Side-chain substitutions in a minibinder against a YceI family protein

The target is a YceI family protein from Myxococcota, or possibly one domain of it. Its binding site consists mostly of two loops rich in hydrophobic residues, with a few positive charges.

Target sequence: MHTLTDGTVHVFTYKEGLLSKVAHDLRLSCDRFEVQLDGEQVTARFWPGTLVVDGVMRDGRLDAGGLSASDKAKIRSNIQNEILHTGRHAEAQFVGSLSGGRLSGKLTMLGRTVEVSAPVQVDEGRARGRVTLTPTRWGITPYRALFGAIKLQDRVEVAFDFALPVQ

Starting binder, 80 residues: SMNALELQEAIANLMLETEEKAPSAEFMRELRPYLKEFIRLKQAYDASDDPEERQRIYKQLEKLYIKVQRLLARVEKANQ

Co-folded model of the target and the binder:
Amino acid sequence: MHTLTDGTVHVFTYKEGLLSKVAHDLRLSCDRFEVQLDGEQVTARFWPGTLVVDGVMRDGRLDAGGLSASDKAKIRSNIQNEILHTGRHAEAQFVGSLSGGRLSGKLTMLGRTVEVSAPVQVDEGRARGRVTLTPTRWGITPYRALFGAIKLQDRVEVAFDFALPVQ
Amino acid sequence: SMNALELQEAIANLMLETEEKAPSAEFMRELRPYLKEFIRLKQAYDASDDPEERQRIYKQLEKLYIKVQRLLARVEKANQ
């Protein structure tokens, strides 16, 4: 059994609505997670209370300066208190397997367990993947503002990139 | 001297701040027609290929920016 210690977990949110061109797609990072491999078995724990806002996504690139520190803090607070309720649901858990270039398993979040899967590229000692989540499957109501002119899609992408054990 | 996209982003940010800070439904009722006007002007700007028409719409966006600034100022004063 190996604990993975070198990696990143990025979360991408996507805007929609009548003002989508002047609103922001966001990238967040989950700063605390624990990932264990045991053969093909994968278990992971994530702490959504450690999500931080990295910045806005423009033309596929992160613009970290596109939001002030104050705006990032407000967005983080809204995610924790109004969306993910991290005071009551401190961690998310994944149990599954990585086999045949595919990660498959069950993600438990907000007291609900949903099956997820995504292709994983294993190259040069790293495992990389991108999974699409539909937040309403966990009972999450997407954020909205300005009478619905700005809102988030019922779609979140999680990108992960981990160094694999050399042995 | 903001370009058109910067001006549109500035208007949207003022509206979001106004919504966040509004202490009553009265302010939200005042914000709604400004939002409708903003959407109309943005769509007309985006659909236009005529530089002179775009300039006329840009000037209307500037007037709207001032209106939303004034509404936000009133909201901030009401919160004191």

One target loop carries L18, L19, K21 and V22, and the other carries A145, L146, F147, A149 and I150. The binder meets them with helices 1 and 2. All structures and binding outcomes here come from computation, with none measured by experiment. Each variant is compared with the parent sequence, the best design up to that point.

1. With E20Y, F38L and D46N, predicted binding is essentially unchanged. On helix 2, leucine at 38 still rests against target L19, while neutral N46 gives up the salt bridge to target K21. On helix 1, Y20 loses a marginal contact with target K74. The bridge seems dispensable in this setting, and the parent sequence stays.

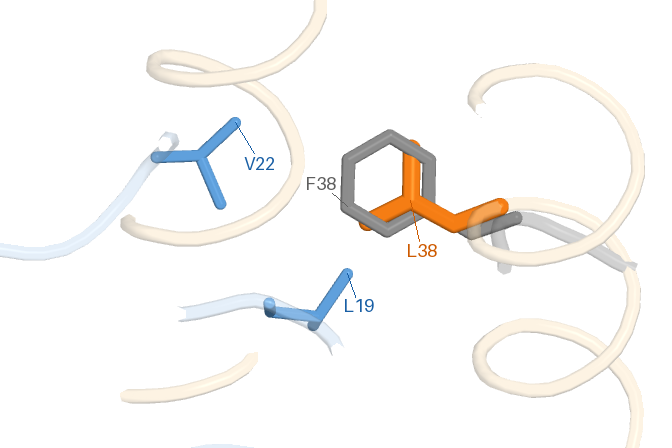
F38L beside target L19 and V22, with the old side chain gray, the new one orange and target residues blue. Only one of the repeated predictions is pictured each time, with dashes for its possible hydrogen bonds; the text counts only contacts that most of the models share.

2. E19H, F38V and K42R are expected to hurt binding greatly. In the parent, E19 on helix 1 lies against target A145 and L146 and hydrogen-bonds to the L146 backbone. Histidine may fail to reproduce that bond, and valine offers target L19 less surface than F38 does. The variant cannot be placed reliably, so both explanations are inferences.

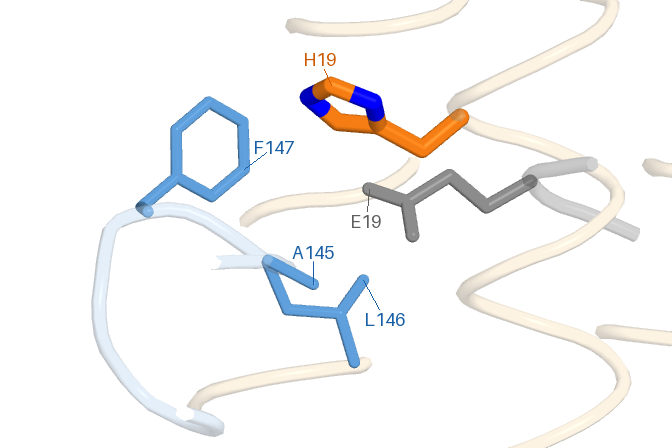
E19H with target A145, L146 and F147.

3. R32W, on helix 2, is predicted to boost binding. Both side chains contact target F147, but tryptophan replaces a flexible, charged group with a largely nonpolar ring system, probably a better partner for phenylalanine. W32 enters the parent sequence.

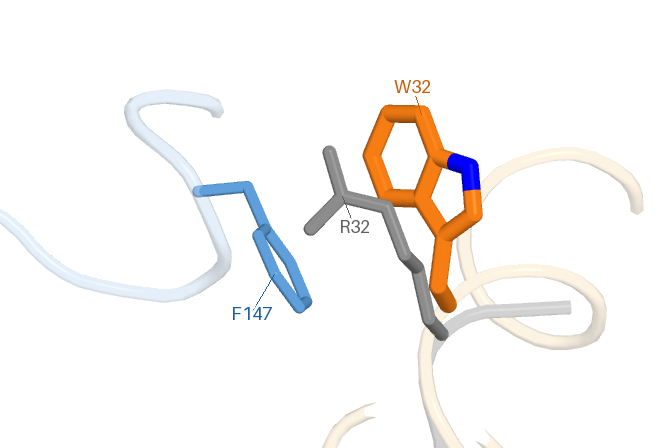
R32W next to target F147.

4. With E9F, L31Y and Q43H, computed binding goes down sharply. The parent's E9 lies against target V22, while L31 and Q43 only graze target L146 and L18, respectively. The new rings may crowd the interface, but there is no dependable model of the complex to show this.

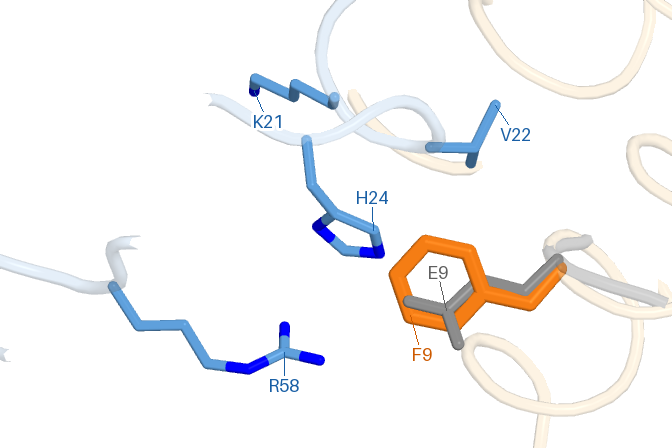
E9F laid onto the parent's pose, near target K21, V22, H24 and R58.

5. The variant carrying L16M, E20P and L31I is predicted to bind far more weakly, and its position on the target is uncertain. In the parent, L16 contacts target L146 and I150, and E20 now forms a salt bridge with target K74. Proline removes that charge and lacks the backbone hydrogen a helix needs, making it a plausible but unproven cause.

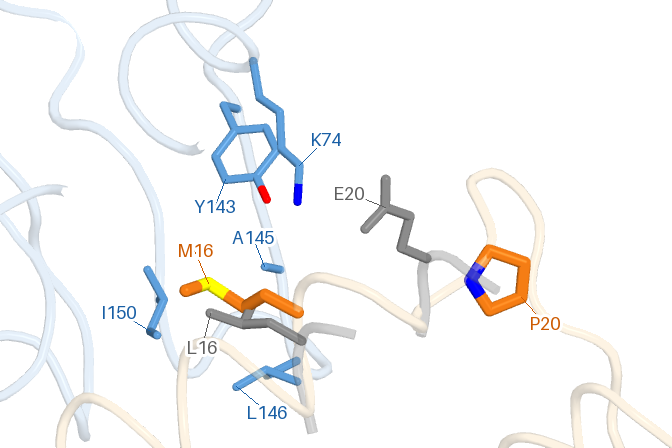
L16M and E20P with target K74, Y143, L146 and I150.

6. With E20W, W32L and L35V, predicted binding is improved. L32 keeps the contact with target F147, so an aromatic ring appears unnecessary there. The smaller V35 retains target L146 and F147 but releases A149, and binder L31 now reaches F147. Closer nonpolar packing may outweigh the lost bridge to target K74, as W20 finds no stable partner. All three substitutions are carried forward.

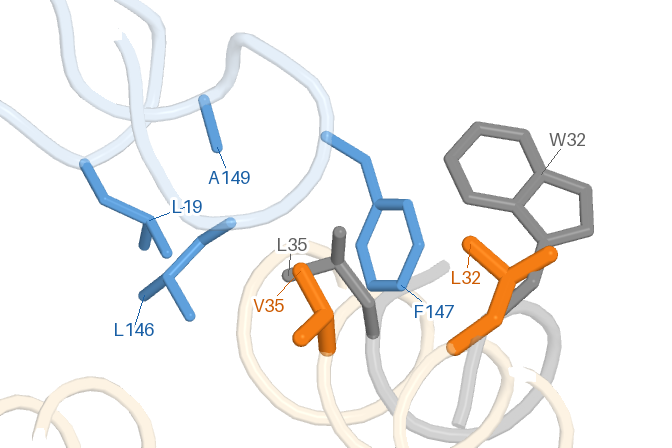
L35V and W32L among target L19, L146, F147 and A149.

7. M15W, E19V and L31F are predicted to diminish binding severely, leaving no trustworthy bound structure. The parent's M15 and E19 both contact target L146, and L31 contacts target F147. Valine cannot form a side-chain hydrogen bond to the loop backbone, and the two bulky rings may not fit.

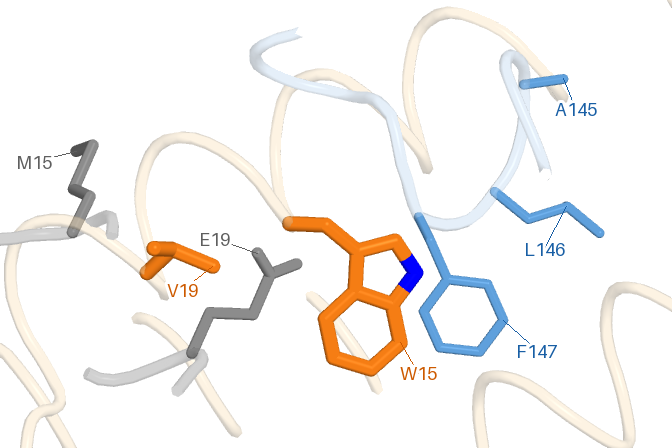
E19V and M15W beside target A145, L146 and F147.

8. After L16Y, M28V and K42Y, computed binding goes down steeply. Tyrosine may be too large or polar for the place L16 occupies against target L146 and I150, and valine may fall short of target F147, which M28 reaches. The new contacts cannot be modelled with confidence.

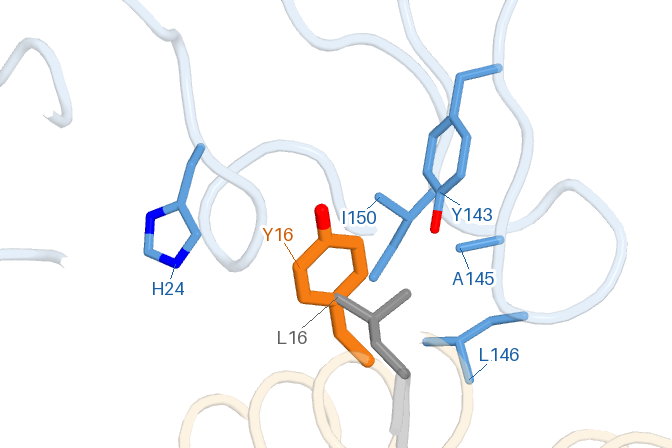
L16Y with target H24, Y143, L146 and I150.

9. After W20E, M28I and K42I, computed binding goes up. E20 restores the salt bridge to target K74, I28 keeps contact with target F147, and I42 on helix 2 only brushes target L19 and K21. Around that lysine, binder L5 gains packing, Q8 gains a hydrogen bond, and D46 recovers a salt bridge that had lapsed, although E9 loses its bridge to target R58. Removing a neighboring positive charge may let target K21 settle against the binder. This variant becomes the parent sequence.

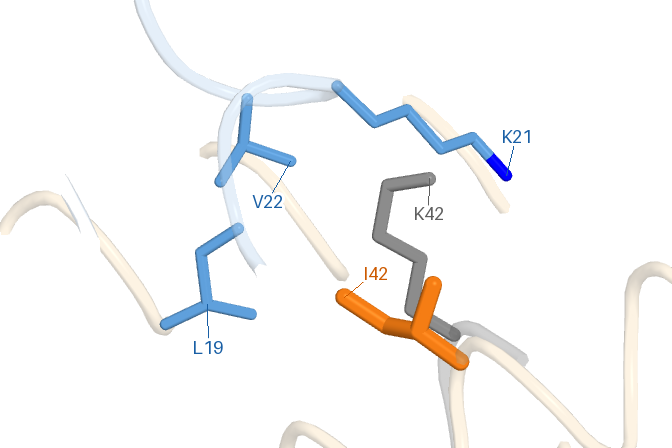
K42I near target L19, K21 and V22.

10. A12L, E19W and V35A are expected to hurt binding badly, and no reliable pose emerges. Leucine may overfill the space where A12 meets target V22, while alanine at 35 offers less surface to target L146 and F147. W19 also removes the carboxylate suited to bonding with the target backbone.

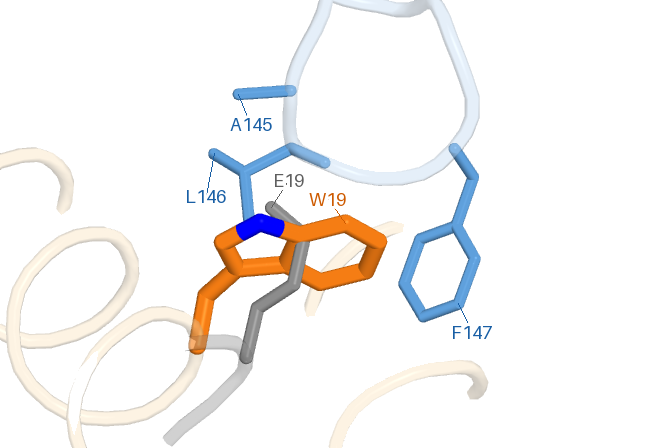
E19W alongside target A145, L146 and F147.

11. With F38Y, I39V and I42M, predicted binding is reduced. Y38 keeps target L19 but loses V22, which F38 also reaches in the parent. The shorter V39 keeps target L19 but loses L18, and M42 remains peripheral. Thinner coverage of this hydrophobic loop probably explains the decline.

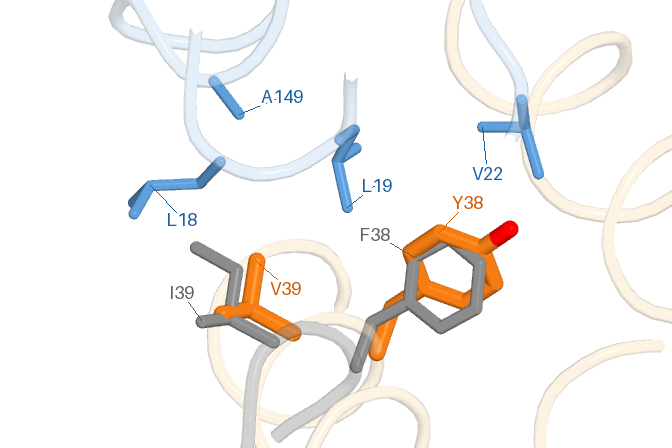
I39V and F38Y with target L18, L19, V22 and A149.

12. The combination of L5K, E19R and F38I is predicted to bind much more weakly. K5 puts a positive charge where leucine lay against target K21, R19 replaces a hydrogen-bond acceptor with a donor, and I38 removes the ring covering target L19 and V22. Any of these could matter, and the bound arrangement is unresolved.

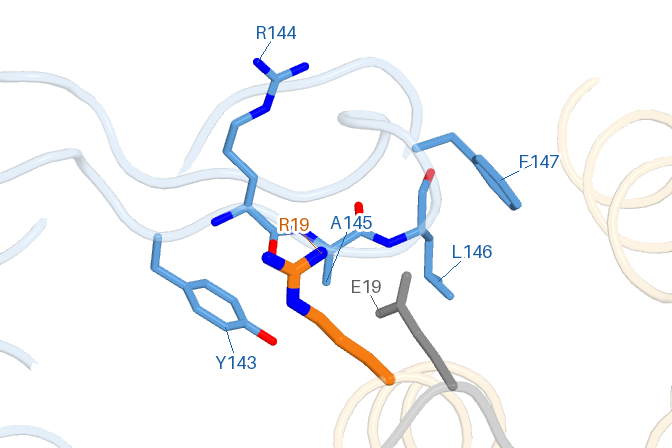
E19R laid onto the parent's pose, beside target residues Y143 to F147.

13. I42K alone is predicted to diminish binding greatly. Lysine gains contact with target V22, and binder E9 regains its bridge to target R58, but L5, Q8 and D46 all lose their hold on target K21. This single reversal supports the inference that the two lysines repel each other or compete for D46. A residue with little direct contact can still shape its neighbors' interactions.

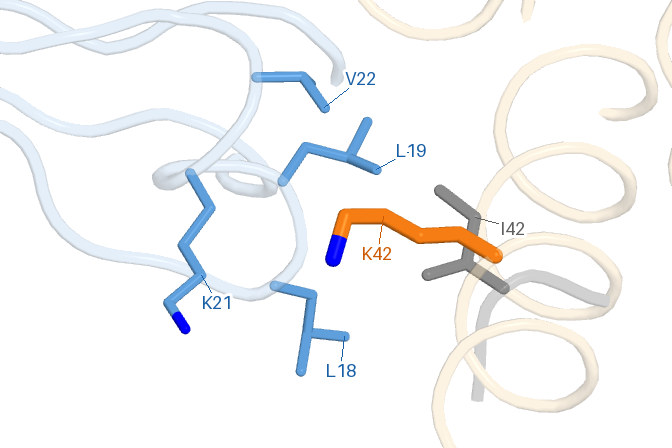
I42K with target L18, L19, K21 and V22.

14. With A12G, L32A and V35A, predicted binding is strongly reduced. G12 only skims target V22, and although both alanines still touch target F147, position 35 loses target L146. The shortened side chains probably bury too little nonpolar surface, and glycine may also loosen helix 1.

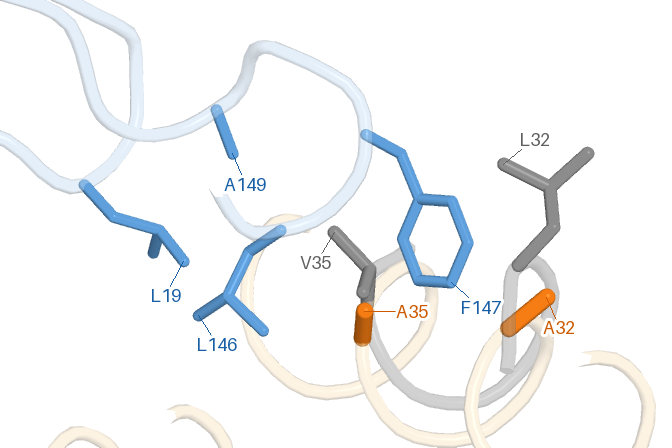
V35A and L32A near target L19, L146, F147 and A149.

15. L16W, V35Y and F38Y send computed binding far down. In the parent, L16 and V35 both contact target L146, while F38 covers target L19 and V22. Enlarging all three may keep the loops from seating, though the model is too uncertain to locate a clash.

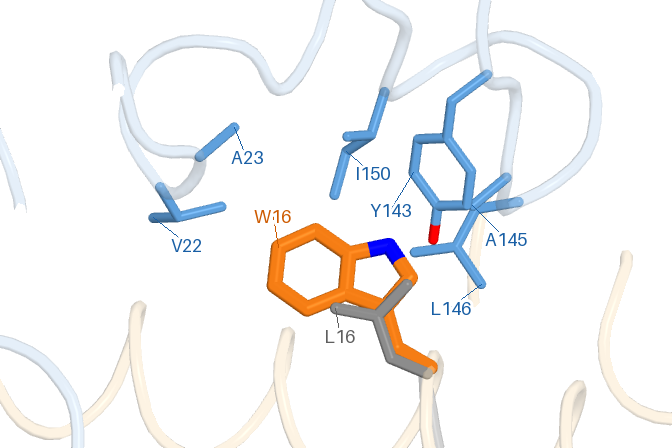
L16W laid onto the parent's pose, near target V22, Y143, L146 and I150.

The best design is variant 9, which is predicted to bind far more tightly than the start and has a confidently modelled interface. Its net substitutions are M28I, R32L, L35V and K42I, all on helix 2.

Final sequence: SMNALELQEAIANLMLETEEKAPSAEFIRELLPYVKEFIRLIQAYDASDDPEERQRIYKQLEKLYIKVQRLLARVEKANQ

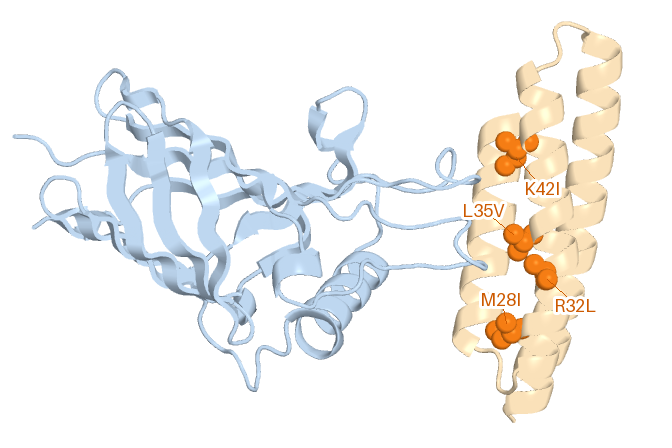
The final complex, with the target pale blue, the binder pale orange and side chains that differ from the start as orange spheres.

The predictions favor a closely fitted nonpolar surface against both target loops. Binder I28, L31, L32 and V35 gather around target F147, with M15 and L16 against target L146. At the other loop, small A12, aromatic F38 and branched I39 cover target L18, L19 and V22. Single substitutions give the clearest evidence, favoring a hydrophobic residue over a positive one at binder positions 32 and 42.

The favored polar contacts run from binder E19 to the target L146 backbone, from Q8 and D46 to target K21 with L5 packed alongside, and from E20 to target K74, though that last bridge appears expendable. Every variant replacing E19 fares much worse, but each carries other substitutions too. The predictions argue against lysine at 42 and, less directly, against proline in helix 1, bulky rings crowded around target L146, and trimming the hydrophobic contacts to alanine or glycine.